# Designing a minibinder against dUTP diphosphatase

The surface of dUTP diphosphatase covered by this 91-residue minibinder centers on an exposed β-strand, flanked by neighboring strands, loops and several charged side chains. All structures here are generated by models, and the effects on binding are predictions made from them, not measurements.

Target sequence: MIRMHLKNEKCKPHIGSAGAAAIDLRIELGDERNPSSEMVVLSPGQSISRTTGVSVEIPEGWCAMIIPRSGLGTKGIEIMNTVGLIDSDYRGEIGITVRNKGKEDIVIGNYDRIAQMVIVPHMNPHCVEYVSDISELSDTARGASGFGSSGVK

Starting binder: QKKKEKKYLLRLTFFVNFRDPTDDKKSKLKQMQIDMEVKVSLDDDDDDDLDLAVRKEILKKMKEELKKNGLDPDEVFPFGPIEFKIDREKQ

Structure prediction before any mutation:
Amino acid sequence: MIRMHLKNEKCKPHIGSAGAAAIDLRIELGDERNPSSEMVVLSPGQSISRTTGVSVEIPEGWCAMIIPRSGLGTKGIEIMNTVGLIDSDYRGEIGITVRNKGKEDIVIGNYDRIAQMVIVPHMNPHCVEYVSDISELSDTARGASGFGSSGVK
Amino acid sequence: QKKKEKKYLLRLTFFVNFRDPTDDKKSKLKQMQIDMEVKVSLDDDDDDDLDLAVRKEILKKMKEELKKNGLDPDEVFPFGPIEFKIDREKQ
Repeated sequence: MIRMHLKNEKCKPHIGSAGAAAIDLRIELGDERNPSSEMVVLSPGQSISRTTGVSVEIPEGWCAMIIPRSGLGTKGIEIMNTVGLIDSDYRGEIGITVRNKGKEDIVIGNYDRIAQMVIVPHMNPHCVEYVSDISELSDTARGASGFGSSGVK
Repeated sequence: QKKKEKKYLLRLTFFVNFRDPTDDKKSKLKQMQIDMEVKVSLDDDDDDDLDLAVRKEILKKMKEELKKNGLDPDEVFPFGPIEFKIDREKQ
């Protein structure tokens, strides 16, 4: 049960089929500098940072990951903040930075489905113990082999 | 899930920054407002999405309008992303 606040009704995320794992977030182009923006042209290498207009109540022990959409961005569209991580205590609007990684000008429309969000459980990072000697870590059949040593032909 | 299309006249307004071509040193930025119109067909069920073909037509028209105003699109775009206001008039 995830509670969301929408800045306005056009910010409403898209959820696909019953088996969908992700929630598609929309970009809101209007901001303080360009309140009436409905479309933006990005030349190669240009980027914009905007809100999705979505704020979420994520349960403790869970986080949100913001990831690129595979089904929309075929024209060199990139989400610059790689995988966005949203902590369970964050209540601000989720923001995204979109960059034109391609070789041609692209057009981004207001409320385009530009990224997707997955809510996942995580281990508490405060539950870490540092050992002083490598021998305190449990042995495995793999041991230390495998760093750069995956298989031969 | 048949979508119903309606025809619209899009009235687009944008501002562009450029270097004055009459300034030999090209030291001064100027700004121009450009208004243009594009006829489009949009899905009635999803009024917020402009399909790829419509976006390409808008981009083409914008570059034509820049040239009509004596501006080289390749010299205008480097000054940053170009933002548009859009008003829709149902046909």

At the start, the binder's third strand pairs with target Glu38 to Val41, while its first helix lies against target Met39, Val41, Asp105 and Val107. Each trial makes replacements in the binder's running best and is compared with it.

## The paired strand and its surroundings

Q: Trial 1 changes Leu12 to Arg, Asp49 to Ser and Ile82 to Leu. What happens?

A: Predicted affinity falls sharply, and the model cannot place the binder reliably. Binder Leu12 grazes target Met39, so Arg may bring charge too near a hydrophobic patch. Any gain from removing Asp49, close to the like-charged target Asp112, is hidden. Position 82 normally pairs with the backbone of target Val41.

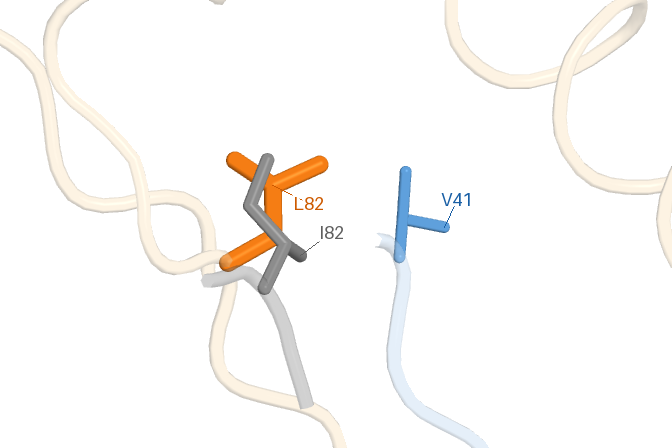
Ile82 to Leu, overlaid on the earlier pose near target Val41, with the old side chain gray, the new one orange and target residues blue. Each close-up shows one of several predicted models, with close polar atoms joined by dashes; the text counts only contacts that most of the models share.

Q: How does trial 2 fare, with Lys56 to Gly, Phe84 to Lys and Lys85 to Glu?

A: It comes out far behind in the prediction, with no dependable pose. Binder Phe84 rests on target Met39 and Val41, a nonpolar surface that probably suits Lys poorly. Lys85 touches target Ser36. Lys56 has no lasting contact, but Gly could weaken its helix.

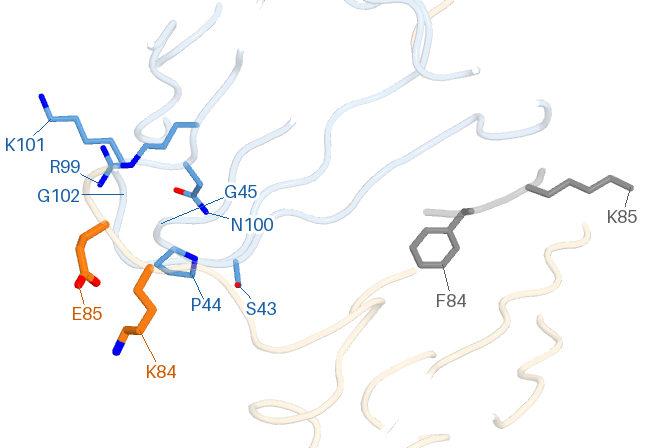
Phe84 to Lys and Lys85 to Glu, overlaid on the earlier pose, with target Ser43 to Gly45 and Arg99 to Gly102.

Q: What follows from Ile82 to Val, Phe84 to Leu and Lys85 to Ala in trial 3?

A: Predicted affinity rises, and this becomes the running best. Backbone pairing with target Glu38, Met39 and Val41 survives. Binder Leu84 still covers target Met39, though it no longer packs against Val41, and Ala85 still touches target Ser36. A backbone hydrogen bond forms from binder Phe77 to target Ser43, while the one from binder Gly80 to target Gln46 disappears. Smaller nonpolar side chains may let the strands settle together, but no replacement can be credited alone.

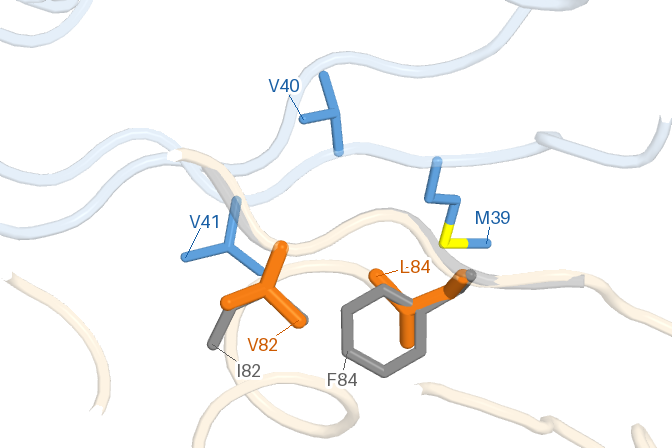
Phe84 to Leu and Ile82 to Val beside target Met39, Val40 and Val41.

Q: Trial 4 tries Phe77 to Gln, Pro81 to Tyr, Leu84 to Val and Ala85 to Tyr. What is the effect?

A: The set is computed to be strongly unfavorable, leaving the pose uncertain. Binder Pro81 nestles against target Leu42, Gln46 and Ile48, where Tyr may fit badly. Gln77 and Val84 also offer less hydrophobic surface to target Val41 and Met39, respectively.

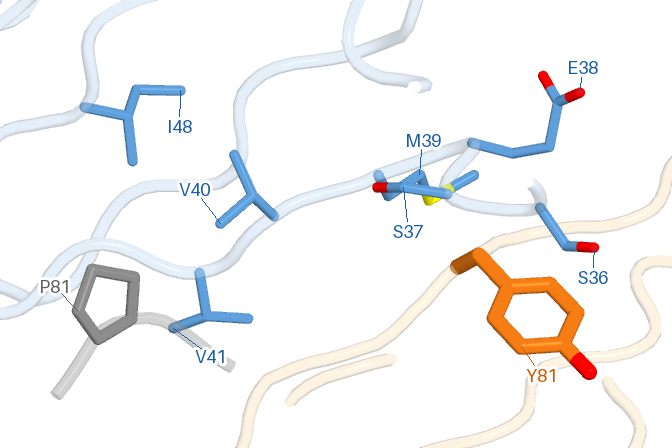
Pro81 to Tyr, overlaid on the earlier pose, with target Ser36 to Val41 and Ile48.

Q: And trial 5, with Met62 to Phe, Pro81 to Glu, Glu83 to Gln and Ala85 to Leu?

A: These are predicted to be very harmful, and no convincing complex emerges. Glu81 would put charge beside target Leu42 and Ile48, Gln83 cannot keep the salt bridge to target Arg50, and rigid Phe62 might crowd target Val41. Any of these could contribute.

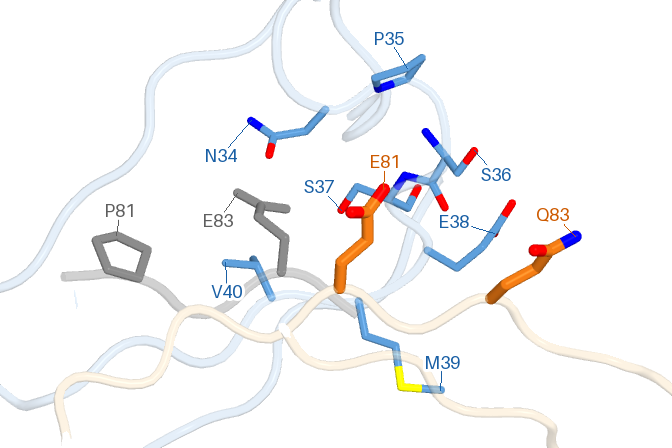
Glu83 to Gln and Pro81 to Glu, overlaid on the earlier pose, with target Asn34 to Val40.

## The rim and the central contacts

Q: Trial 6 brings Lys26 to Thr, Asp49 to Gln, Ala53 to Glu and Leu71 to Ile. Where does it land?

A: The replacements are predicted to be harmless, with about the same result, and the running best stays. Binder Asp49 only brushes the target, whereas Gln49 hydrogen-bonds to the backbone of target Tyr111. The other positions make no lasting contact. A bond at the rim may gain little because water competes for it.

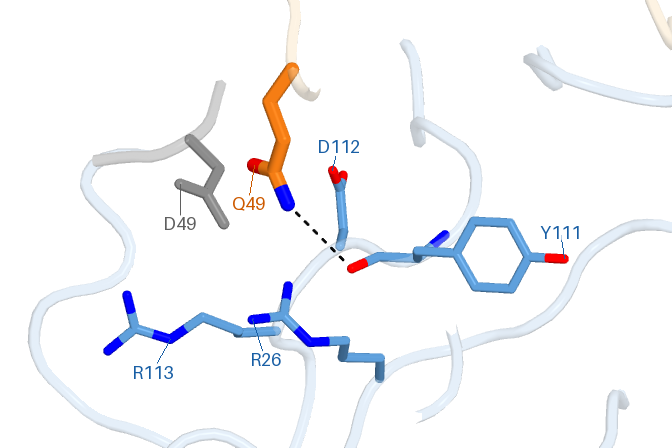
Asp49 to Gln near target Arg26 and Tyr111 to Arg113, with the old binder overlaid on the new pose.

Q: What do Asp48 to Tyr, Val82 to Trp and Leu84 to His do in trial 7?

A: Predicted affinity drops steeply, and the binder finds no reliable position. Binder Asp48 has no steady partner in the running best, but Val82 and Leu84 hold the strand pairing. Bulky Trp may obstruct it, and polar His is probably a poorer cover for target Met39.

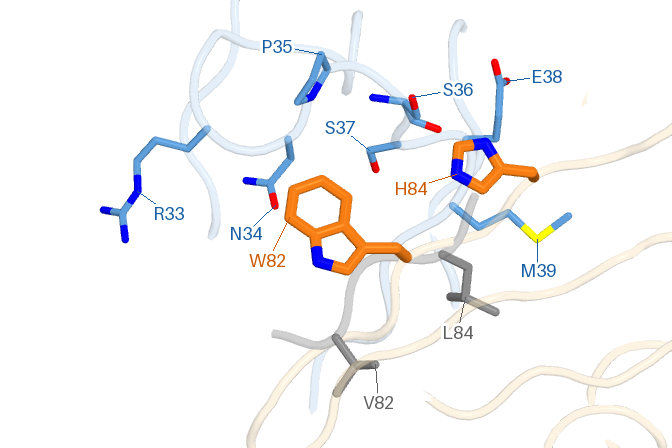
Leu84 to His and Val82 to Trp, overlaid on the earlier pose, with target Arg33 to Met39.

Q: Trial 8 combines Arg55 to Phe, Val82 to Ile and Ile86 to Glu. What is the outcome?

A: This variant comes out well behind in the prediction, without a trustworthy pose. Phe cannot reproduce binder Arg55's salt bridge to target Asp112 or its hydrogen bond to the backbone of target Val107. Glu86 would put an acid beside target Glu38. Ile82, present at the start, is a less likely cause.

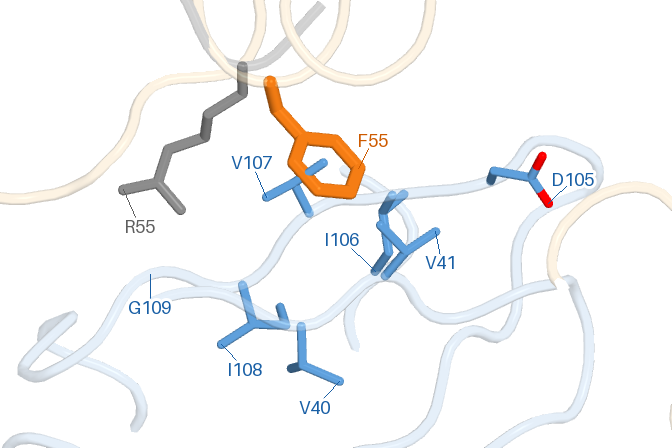
Arg55 to Phe, overlaid on the earlier pose, with target Val40, Val41 and Asp105 to Gly109.

Q: How does trial 9 do with Pro81 to His, Leu84 to Lys and Ile86 to Phe?

A: It is computed to be highly unfavorable. The binder shifts: His81 now meets target Glu38, while Lys84 and Phe86 lose steady contact. Binder Ile58 leaves target Met39, and binder Met62 and Phe77 leave target Val41. New packing, from binder Phe14 on target Met39 and binder Leu59 on target Ile106 and Val107, apparently cannot compensate.

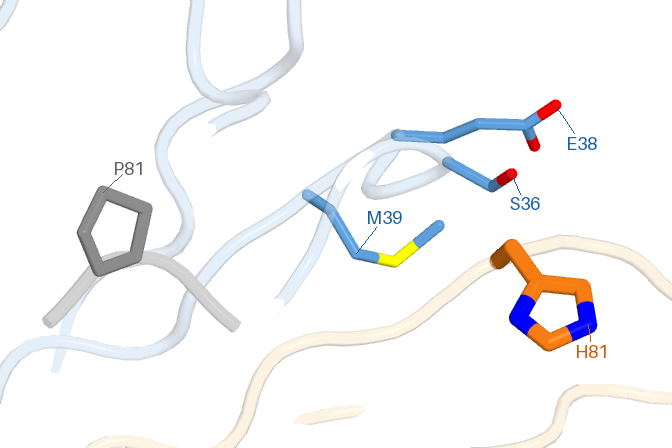
Pro81 to His with target Ser36, Glu38 and Met39, the old binder overlaid on the new pose.

## The face around target Val40 and Arg50

Q: Trial 10 makes Asp49 to Thr, Phe79 to Asn and Glu83 to Phe. What results?

A: It comes out ahead in the prediction and becomes the running best. Binder Phe83 gives up Glu's hydrogen bond to target Ser37 and salt bridge to target Arg50, and packs against both, along with target Asn34 and Val40. An aromatic ring can cover valine and lie along arginine, which may explain the gain, although Thr49 and Asn79, both barely in contact, could contribute. Binder Leu59 gains packing on target Val107 as binder Arg55 loses its hydrogen bond there.

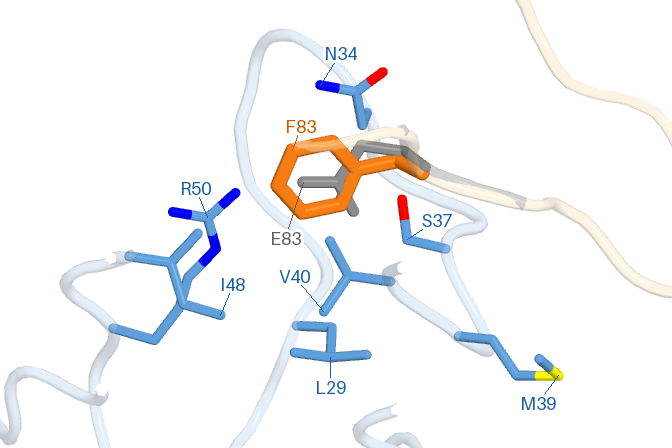
Glu83 to Phe among target Asn34, Ser37, Val40, Ile48 and Arg50.

Q: What about Leu71 to Ile, Phe77 to Leu, Phe83 to Glu and Ala85 to Leu in trial 11?

A: Predicted affinity falls. Binder Glu83 recovers its bonds to target Ser37 and Arg50, and binder Arg55 its hydrogen bond to target Val107. Leu85 still touches target Ser36, but Leu77 lacks Phe's packing on target Val41. The result fits a preference for the ring at 83, without isolating it.

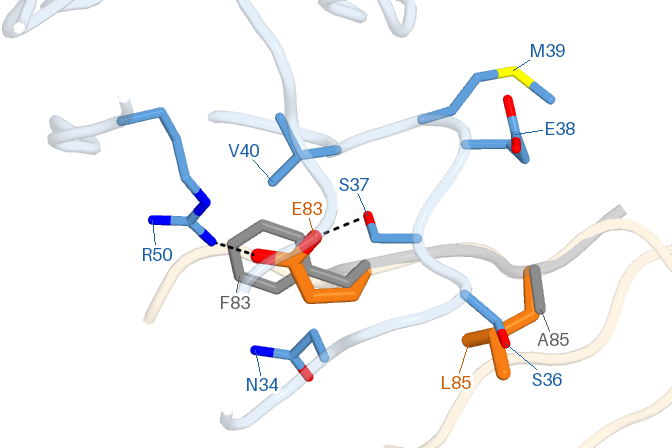
Phe83 to Glu and Ala85 to Leu, with target Asn34, Ser36 to Val40 and Arg50.

## The helices, loops and strand ends

Q: Trial 12 changes Pro78 to Asn, Pro81 to His and Val82 to Leu. How does it compare?

A: The combination is predicted to be harmful. Binder Leu82 keeps the pairing with target Val41. Asn78 hydrogen-bonds to target Ser43 instead of Gln46. His81 bonds to the backbone of target Ser47 and packs on target Val40 and Ile48, but loses Pro's packing on target Leu42 and Gln46. That loss may matter, as may binder Asp74 approaching the like-charged target Asp105.

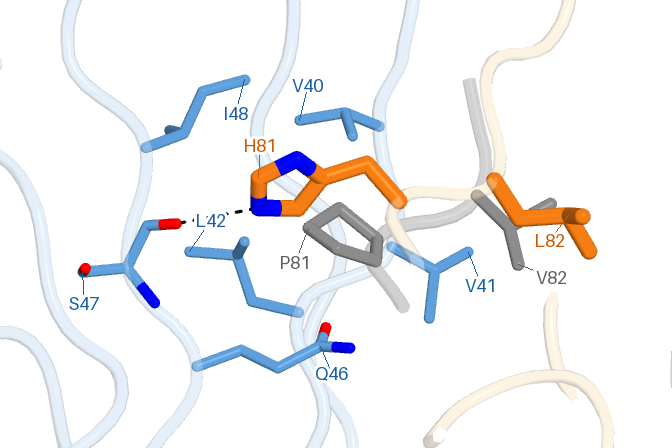
Pro81 to His and Val82 to Leu, with target Val40 to Leu42 and Gln46 to Ile48.

Q: What comes of trial 13, with Asp48 to Asn, Leu50 to Ile, Arg55 to Glu and Leu84 to Gln?

A: Predicted affinity falls a long way, with no credible pose. Glu55 would turn the attraction to target Asp112 into repulsion. Binder Leu50 and Leu84 both cover target Met39, which polar Gln probably does less well.

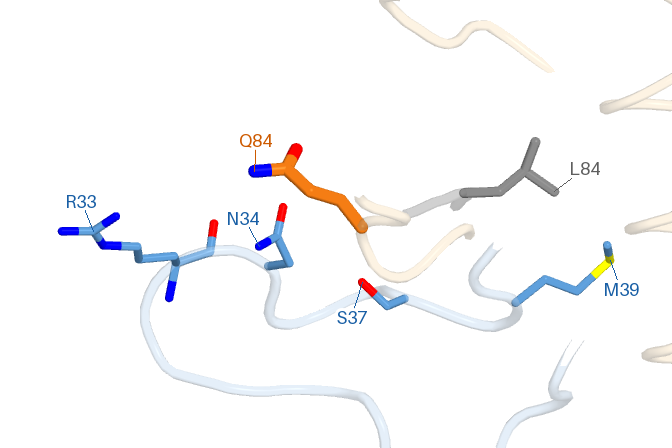
Leu84 to Gln, overlaid on the earlier pose, with target Arg33, Asn34, Ser37 and Met39.

Q: Trial 14 introduces Leu84 to Arg, Ala85 to Gly, Ile86 to Leu and Arg88 to Phe. What is predicted?

A: The design comes out far behind, and its placement is unresolved. Arg84 would bring charge to target Met39, flexible Gly85 may loosen the strand, and Leu86 reshapes the contact with target Glu38 and Met39. Binder Arg88 has no steady contact to lose.

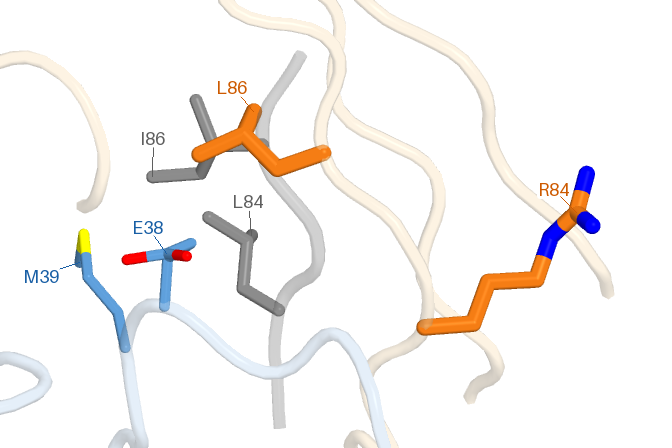
Leu84 to Arg and Ile86 to Leu, overlaid on the earlier pose beside target Glu38 and Met39.

Q: How do Thr22 to Gly, Ser41 to Asp, Phe77 to Leu and Pro78 to Lys fare in trial 15?

A: Together they are predicted to be helpful, giving a new running best. Binder Leu77 keeps backbone hydrogen bonds to target Ser43 and Gln46 but loses packing on target Val41. Lys78 gives up Pro's backbone bond to target Gln46, and binder positions 22 and 41 make no steady contact. Binder Arg55 gains packing on target Met39, yet the contacts do not clearly explain the improvement. Leu77 also appears in trial 11, which comes out behind, so its own effect is unclear.

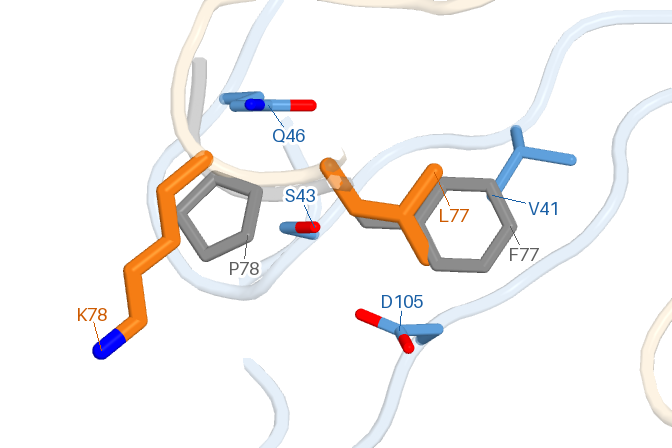
Phe77 to Leu and Pro78 to Lys near target Val41, Ser43, Gln46 and Asp105.

Q: Trial 16 tests Asp35 to Arg, Lys56 to Gln and Leu71 to Ile. What is the result?

A: The set is computed to be unfavorable, and the running best stands. None of these positions touches the target steadily, and binder Leu77 even gains packing on target Val41. The contacts leave the decline unexplained.

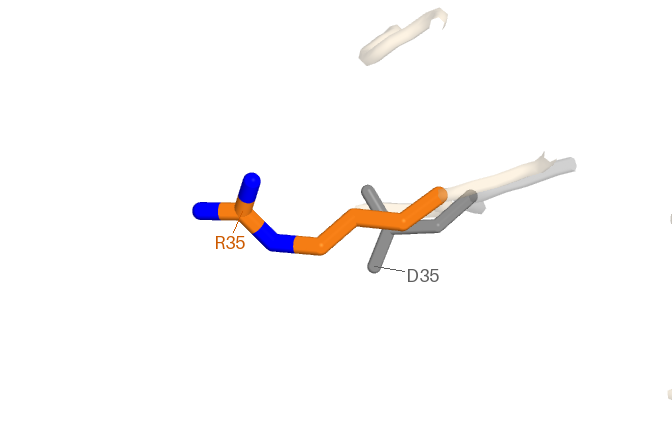
Asp35 to Arg, with no target residue close enough to draw.

## The whole interface

The overall best is the trial 15 design, which also carries the replacements of trials 3 and 10. It comes out far ahead of the start in the prediction, with a confidently modelled interface.

Final binder: QKKKEKKYLLRLTFFVNFRDPGDDKKSKLKQMQIDMEVKVDLDDDDDDTLDLAVRKEILKKMKEELKKNGLDPDEVLKNGPVFLAIDREKQ

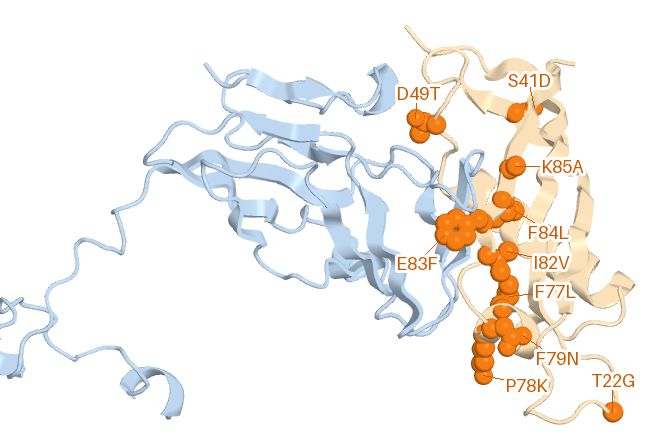
The final complex, with the target pale blue, the binder pale orange and side chains that differ from the start as orange spheres.

What does this target want? Since replacements come in groups, individual preferences are inferences. The predictions favor backbone pairing of binder positions 82 and 84 with target Glu38, Met39 and Val41, using moderate nonpolar side chains: Val82 and Leu84, followed by small Ala85 and by Ile86. They favor aromatic Phe83 against target Val40 and Arg50, and compact Pro81 against target Leu42 and Ile48.

Around that strand, the best design covers target Met39, Val41 and Val107 with hydrophobic Leu50, Ile58, Leu59 and Met62, and bonds the backbone of Leu77 to target Ser43 and Gln46. Binder Arg55, Lys63 and Asp48 supply opposite charges to target Asp112, Asp105 and Lys10, respectively.

The predictions argue against polar or charged side chains at 84, replacing Pro81 or Arg55, crowding position 82, and placing acids near the target's acidic residues.